Biochemist: The target is the ATP synthase F1 complex delta/epsilon subunit N-terminal domain-containing protein from a Bacteroidales bacterium.

Target sequence: MSIYVELINPTKIIYKGEVDTIWLPGIVSPFQVLPNHAPLLSVLDKGTIKIKINDQFKNFDIDGGIVEVKNNKLRVLID

Starting antibody Fv, with heavy (HC) and light (LC) chains each numbered sequentially: VH: DVQLQESGPSLVKPSQTLSLTCSVTGDSISLNYWSWIRKFPGNRLEYMGYVDYEGDTNYNPSLKSRISITRDTSKNQYYLDLNSVTTEDTATYYCANLFLTYWGQGTLVTVSA VL: DIVLTQSPATLSVTPGNSVSLSCRASQSVSRALHWYQQKSHESPRLLIKYASRRASGIPSRFRGRGRGTRFRLSINSVETEDFGMYFCQQALVYPTTFGGGTKLEIK

A model of the two together, with the target as the first chain:
């Protein structure tokens, strides 16, 4: 199973694609989003977004942002 | 530099629809989230909702049956419609980005018979 | 919705003196608390994000602190351009909400 992810700064899409899972630097605490997660709108702290695709990981450092999850799509607007 | 400017009528009669335009210059609206906020007399601020870069919206539940936020990427504009207004909707209306770091100048809309 | 209560409602100060403004949240908002300044006939201006991080171009006399439900904005050695309204905003729980404001005025 997978979840569709888009990471966007104000001017462009930095990443998009189907991923196995994603870890996010939530302002309360780090958290993980798996496929078919319930709807979510949350604030991100400075930290690292990590995505897993099969046996591979990709990391993206951010200074903050907002994450929105719905309909098995996750979008991060990076601040 | 990104600039936002509200436009629309300054006077609306009760029961009508309040309609405002936000014109964005210095960037394209097609990859960002865009908000409407209002400030009532007495300095109370209320977040009204946003539209995302795919045109999907998320409204403050207090307004959900009356509010519509739409956009036109070819004009680089987004819009607020607030239906069935009353005098309680008299406020200064601002457009802004999702992070509330860029704000328009604000436009006062008075709802009066 | 999360209610933010700001106190005092009005704060009179002589330029050069220091002040502290209070914002209390009805439930924890962690560090997702931002501060804005709004002068007459202007749009709100972001001062402090995430409780304690100054926004770009904000003078160091502005300092924020707090976590959870209790937050403060300090202004050391108030300058004449600092007079106006100050609002806190919680960004943890949608919809984002704002405090009722503190008016900073000359004594």
């Amino acid at each position: 199973m997978s979840i569709y992810v888009e990471l966007i700064n104000p001017t462009k899409i930095i990443y998009k694609g189907e991923v196995d899972t994603i870890w996010l630097p939530g302002i309360v605490s780090p958290f993980q989003v798996l496929p078919n997660h319930a709807p979510l709108l949350s604030v991100l702290d400075k930290g690292t977004i990590k995505i897993k695709i099969n046996d591979q990981f990709k990391n993206f450092d951010i200074d903050g942002g907002i994450v929105e999850v719905k309909n098995n799509k996750l979008r991060v607007l990076i601040d | 530099d990104v600039q936002l400017q509200e436009s629309g009528p300054s006077l609306v009669k009760p029961s009508q629809t309040l309609s405002l335009t936000c014109s964005v210059t210095g960037d394209s609206i097609s990859l960002n989230y865009w908000s409407w906020i209002r400030k009532f007399p007495g300095n109370r601020l209320e977040y009204m909702g946003y539209v995302d870069y795919e045109g999907d919206t998320n409204y403050n539940p207090s307004l959900k049956s009356r509010i519509s936020i739409t956009r036109d990427t070819s004009k680089n504009q987004y819009y607020l419609d607030l239906n069935s207004v009353t005098t309680e909707d008299t406020a200064t209306y601002y457009c802004a980005n999702l992070f509330l770091t860029y704000w328009g100048q604000g436009t006062l809309v008075t709802v009066s018979a | 919705d999360i209610v933010l209560t700001q106190s005092p409602a009005t704060l009179s100060v002589t330029p050069g003196n220091s002040v502290s403004l209070s914002c209390r949240a009805s439930q924890s908002v962690s560090r997702a608390l931002h501060w804005y300044q709004q002068k007459s006939h202007e749009s709100p201006r972001l001062l402090i994000k995430y409780a304690s991080r100054r926004a770009s171009g904000i003078p160091s006399r502005f300092r924020g602190r707090g976590r959870g439900t209790r937050f403060r904005l300090s202004i050391n050695s108030v300058e004449t351009e600092d007079f106006g309204m100050y609002f806190c905003q919680q960004a943890l729980v949608y919809p984002t909400t704002f405090g009722g404001g503190t008016k900073l005025e000359i004594k």

Structural biologist: All structures and binding effects here are computed predictions, not laboratory measurements.

Biochemist: With the starting design as the reference, does HC F99Y plus LC L92N hurt or help binding?

Structural biologist: It hurts badly in the prediction. In the reference, HC Phe99 lies against target Gly65, Ile66, Leu77, Ile78 and Asp79, and LC Leu92 against target Val28. Added polarity may suit these largely nonpolar spots poorly, but the candidate cannot be placed reliably, and neither mutation is isolated.

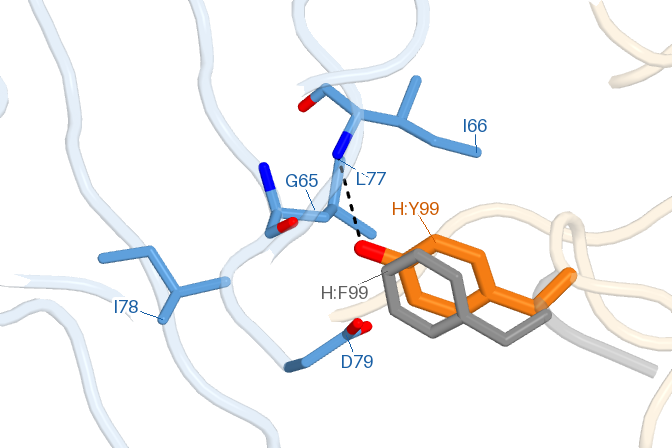
HC F99Y by target Gly65, Ile66, Leu77, Ile78 and Asp79, with the old side chain gray, the new orange and target residues blue. Here and below, any dashes link polar atoms that lie close in one sampled model; only those that persist from model to model count as bonds in the text.

Biochemist: Is binding preserved, improved or reduced by HC D56E?

Structural biologist: Preserved, the model suggests. Asp56 in CDR-H2 only grazes target Lys70 and Arg75. The longer glutamate forms a salt bridge with Lys70, to no clear benefit, so the reference stays.

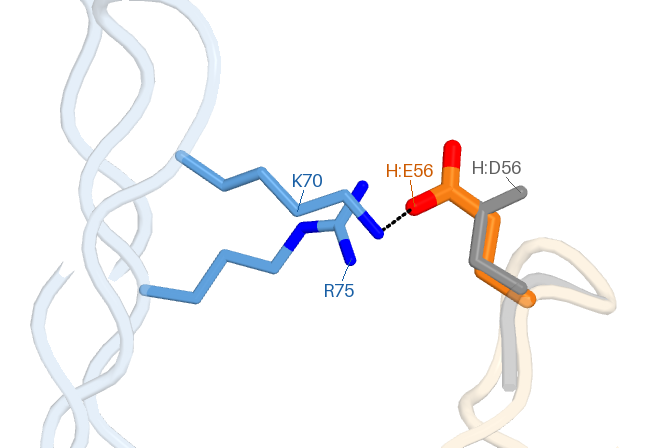
HC D56E near target Lys70 and Arg75.

Biochemist: How would LC A32M change the interaction?

Structural biologist: It is predicted to weaken it. Methionine reaches from CDR-L1 to target Ile27 and Val43, where alanine just brushes Ile27. However, HC Tyr50 and Tyr53 lose contacts with target Glu68 and Glu6, respectively, so the bulk may shift the whole antibody.

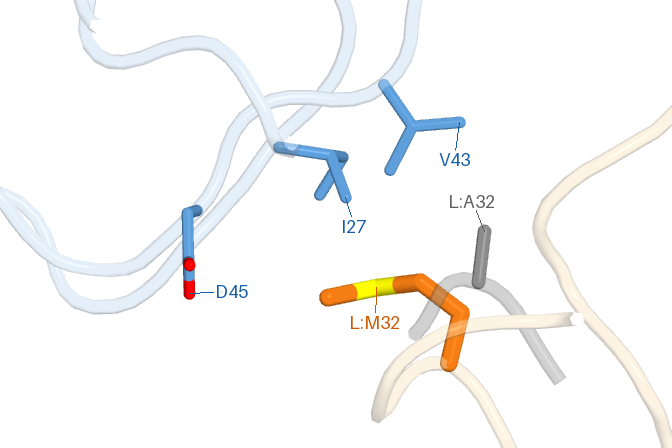
LC A32M near target Ile27, Val43 and Asp45.

Biochemist: Is HC Y50K with HC F99L tolerated without loss of affinity?

Structural biologist: No, predicted affinity falls. Lysine gives up Tyr50's hydrogen bond to target Glu68 and most of its contact with Leu41. Leucine in CDR-H3 retains only target Ile66 and Asp79. Losing either ring could be responsible.

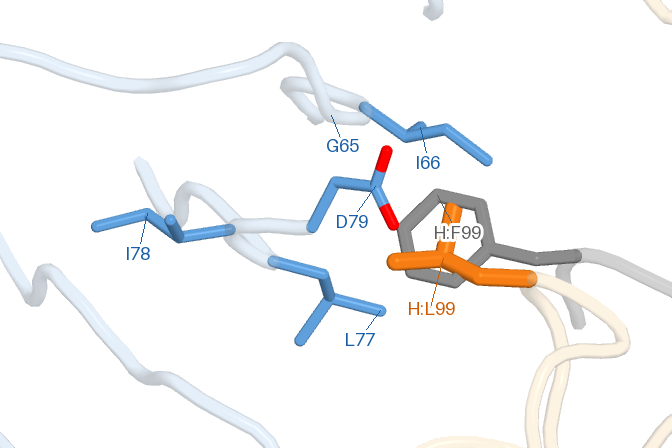
HC F99L by target Gly65, Ile66, Leu77, Ile78 and Asp79.

Biochemist: Would a candidate with HC Y33F, LC R31L and LC L92Y lose its grip?

Structural biologist: Yes, its modelled grip loosens sharply. The mutations remove HC Tyr33's hydrogen bond to target Glu68 and LC Arg31's salt bridge to target Asp45, and enlarge the side chain facing target Val28. No dependable binding pose emerges to show which matters most.

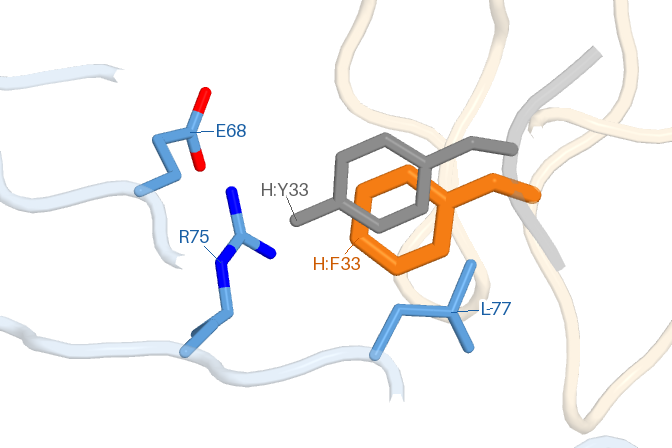
HC Y33F near target Glu68, Arg75 and Leu77.

Biochemist: Summarise the consequence of HC L31R, N58T and F99I together.

Structural biologist: Reduced binding is predicted. Arginine only skims target Lys12 and Ile13, where leucine rests against them, and threonine loses a faint contact with target Leu41. Isoleucine keeps just target Ile66 from Phe99's broad footprint. Thinner packing is a plausible cause.

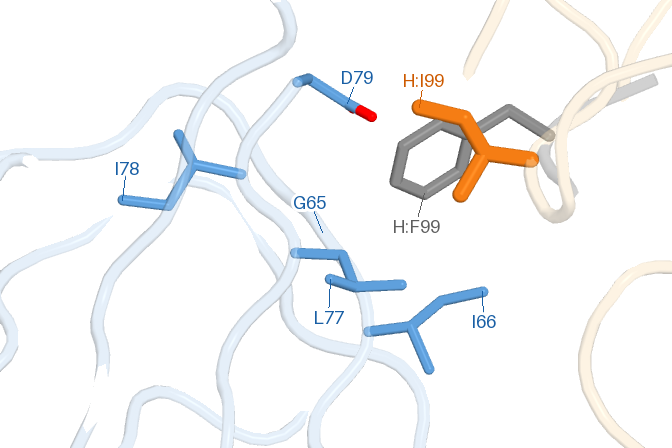
HC F99I by target Gly65, Ile66, Leu77, Ile78 and Asp79.

Biochemist: Does HC Y53W with HC L98S hurt or help?

Structural biologist: Neither, by the prediction. Tryptophan leaves target Glu6 and Ile8 for Glu68 while keeping Arg75, and serine hardly reaches Leu98's target partners, Ile66 and Leu77. HC Tyr33 and Asn32 pick up that pair, perhaps compensating. The starting design remains the reference.

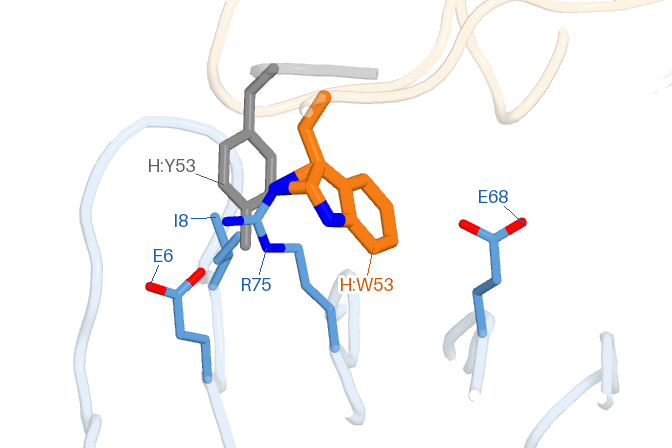
HC Y53W near target Glu6, Ile8, Glu68 and Arg75.

Biochemist: Is binding preserved, improved or reduced with HC L31F, HC L98Q and LC Y50M?

Structural biologist: Preserved, as modelled. HC Phe31 adds target Thr11 to Lys12 and Ile13, while HC Gln98 keeps target Leu77 but loses Ile66. LC Met50 adds target Val43 to Ile27. Gains and losses may cancel, and none of these mutations is kept.

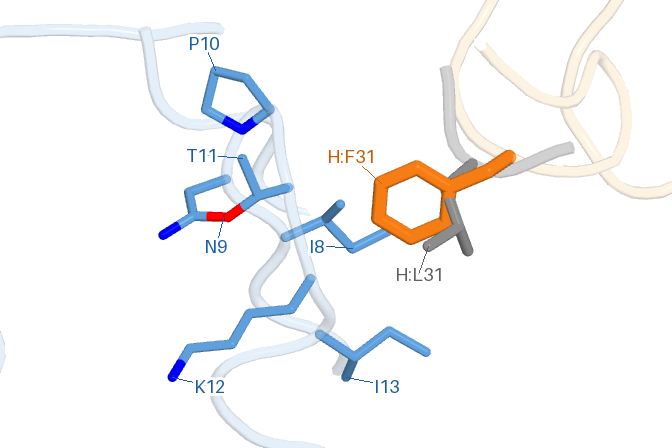
HC L31F along target residues Ile8 to Ile13.

Biochemist: How would HC F99W with LC R53F affect the interaction?

Structural biologist: The model expects it to weaken. Although larger, tryptophan retains only target Ile66 and Leu77. LC Phe53 makes no lasting contact, forfeiting arginine's salt bridge to target Asp45 and hydrogen bond to the Asp63 backbone. Either change could account for the drop.

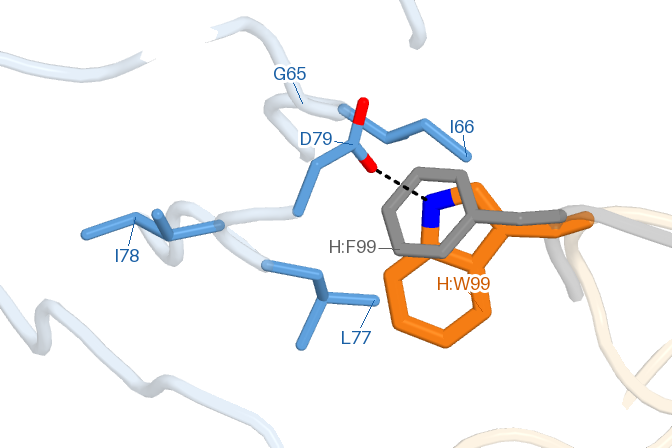
HC F99W by target Gly65, Ile66, Leu77, Ile78 and Asp79.

Biochemist: Is HC Y50F tolerated?

Structural biologist: Yes, with predicted affinity about unchanged. The ring still meets target Leu41, while the hydrogen bond to Glu68 disappears. That suggests the hydroxyl is dispensable, though removing it earns no place in the reference.

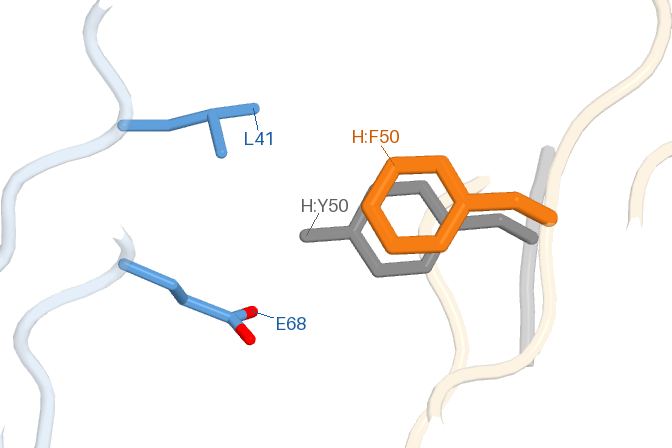
HC Y50F near target Leu41 and Glu68.

Biochemist: Would HC Y33K loosen the grip?

Structural biologist: No, the computed grip stays about level. Lysine turns the hydrogen bond with target Glu68 into a salt bridge, and its carbon chain covers Leu77 and Ile66. HC Tyr50, Asp52 and Tyr53 lose polar contacts, possibly offsetting this. Tyrosine stays.

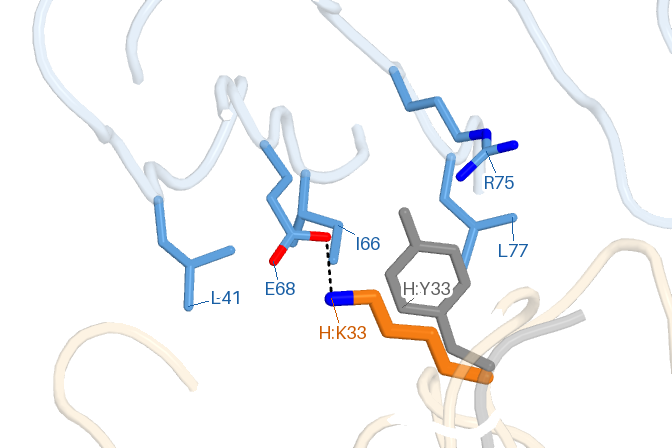
HC Y33K near target Leu41, Ile66, Glu68, Arg75 and Leu77.

Biochemist: Summarise the effect of LC S30L with LC A91S.

Structural biologist: Greatly reduced binding is predicted. Leucine cannot reproduce Ser30's hydrogen bond to the target Ile27 backbone, and serine brings a hydroxyl to where Ala91 grazes target Val43. The pose becomes too uncertain to blame either.

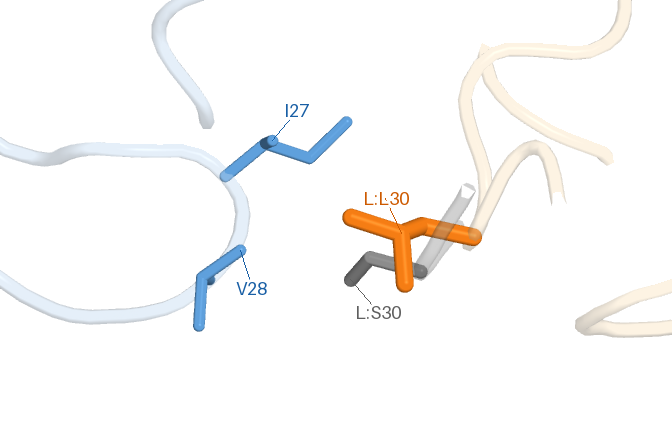
LC S30L near target Ile27 and Val28.

Biochemist: Does HC E54V hurt or help?

Structural biologist: It helps, according to the model. Glu54 in CDR-H2 forms salt bridges with target Lys73 and Arg75, but also sits near negatively charged Glu6. Valine simply rests against Arg75. Relief from repulsion, along with that packing, may outweigh the lost bridges. This becomes the reference.

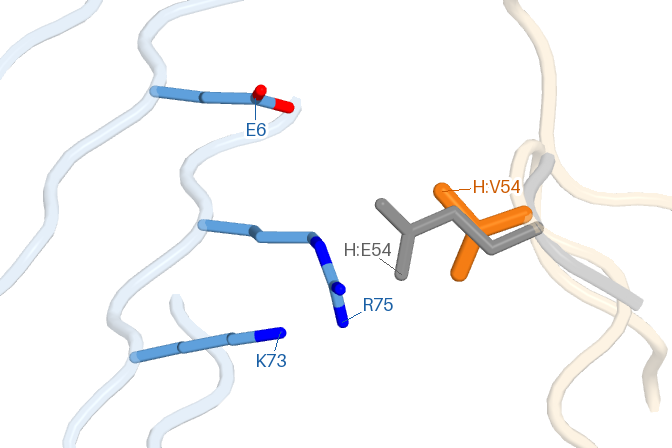
HC E54V near target Glu6, Lys73 and Arg75.

Biochemist: Is binding preserved, improved or reduced on adding HC L31M, Y33W and Y53H?

Structural biologist: Improved, in the prediction. Methionine trades target Ile13 for Pro10 and keeps Lys12. Tryptophan gives up the hydrogen bond to target Glu68 but spreads across Ile66, Glu68, Arg75 and Leu77. Histidine keeps tyrosine's packing and its hydrogen bond to target Glu6, though not the one to Arg75. The broader ring at HC 33 may contribute, but credit belongs to the trio, which joins the reference.

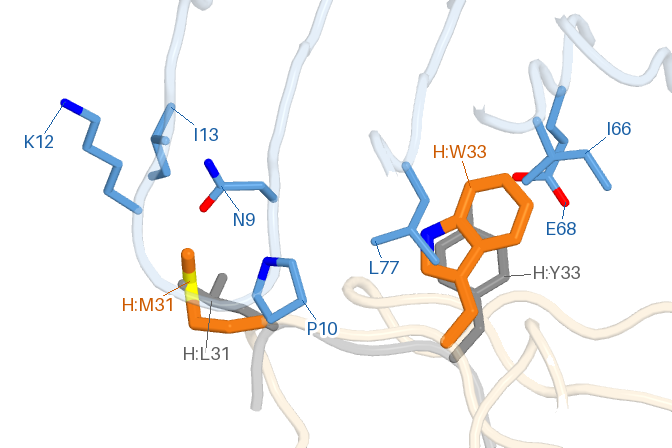
HC L31M and Y33W near target Pro10, Lys12, Ile13, Ile66, Glu68 and Leu77.

Biochemist: How would HC D56G, LC S30N and LC Y94F change the interaction?

Structural biologist: They are predicted to leave it much the same. Glycine drops the salt bridges that HC Asp56 now makes with target Lys70 and Arg75, apparently at little cost. LC Asn30 skims target Ile27 and Val28, as serine does in this reference, and LC Phe94 keeps tyrosine's contact with target Leu41. The reference stands.

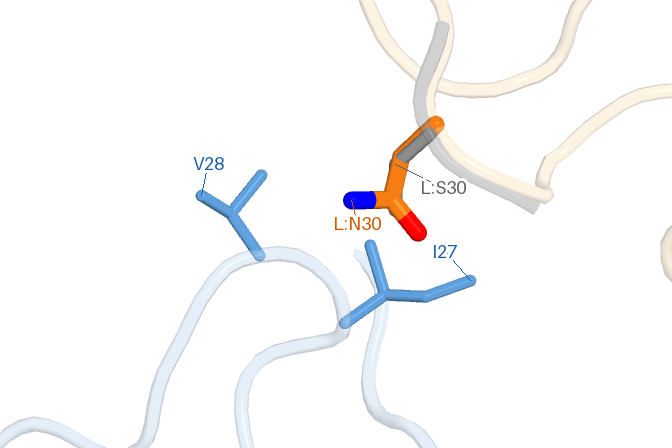
LC S30N near target Ile27 and Val28.

Biochemist: Is HC D27N with LC Y50I tolerated without loss of affinity?

Structural biologist: Yes, and predicted affinity even improves. HC Asn27 hydrogen-bonds to the backbone of target Pro10, which aspartate scarcely reaches, plausibly because an amide can donate to a carbonyl. LC Ile50 keeps target Ile27 but loses tyrosine's hydrogen bond to the Leu44 backbone, while framework LC Lys49 gains a salt bridge to target Asp79. The shares cannot be separated, and both mutations are kept.

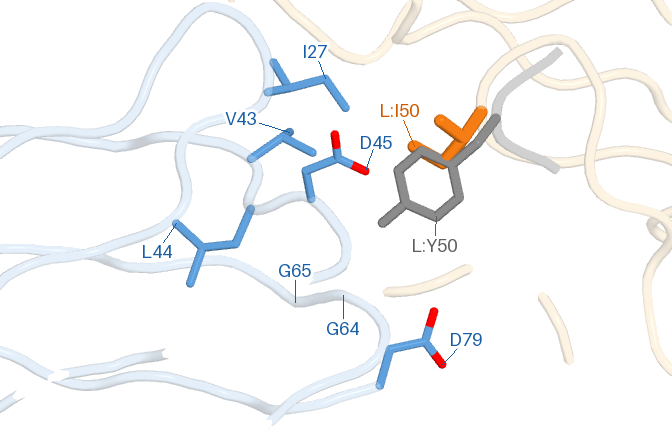
LC Y50I near target Ile27, Val43, Leu44, Asp45 and Asp79.

Biochemist: Which design is best overall?

Structural biologist: That candidate, carrying HC D27N, L31M, Y33W, Y53H and E54V with LC Y50I. It is predicted to bind far better than the start, with a confidently modelled interface.

Its sequence is: VH: DVQLQESGPSLVKPSQTLSLTCSVTGNSISMNWWSWIRKFPGNRLEYMGYVDHVGDTNYNPSLKSRISITRDTSKNQYYLDLNSVTTEDTATYYCANLFLTYWGQGTLVTVSA VL: DIVLTQSPATLSVTPGNSVSLSCRASQSVSRALHWYQQKSHESPRLLIKIASRRASGIPSRFRGRGRGTRFRLSINSVETEDFGMYFCQQALVYPTTFGGGTKLEIK

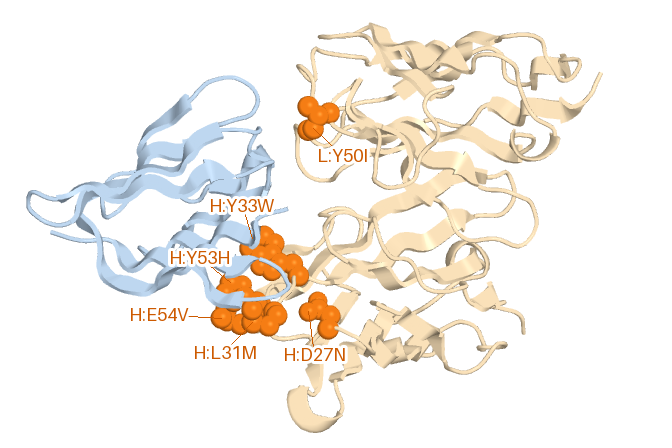
The final complex, with the target pale blue, the binder pale orange and side chains that differ from the start as orange spheres.

Biochemist: What does this target want from a binder?

Structural biologist: The predictions favor nonpolar cover over the target's Ile66 and Leu77, supplied by HC Trp33, Leu98 and Phe99. Every candidate replacing Phe99 fares worse, although each carries other mutations too. They also favor rings at HC 50 and LC 94 against target Leu41, with hydroxyls apparently optional, and hydrophobic side chains at LC 50 and 92 against target Ile27 and Val28.

Around that core, the best design sets HC Asn27 and Met31 against target Pro10, HC His53 against target Glu6, and HC Asp52 against target Arg75. LC Arg31, Lys49 and Arg53 meet target Asp45, Asp79 and the Asp63 backbone, respectively.

The predictions argue against an acid at HC 54 and against added bulk at LC 32 and, less certainly, counsel caution with LC Ser30, Ala91 and Leu92. An extra salt bridge alone brings no clear predicted gain, so each charge needs weighing against all its neighbours.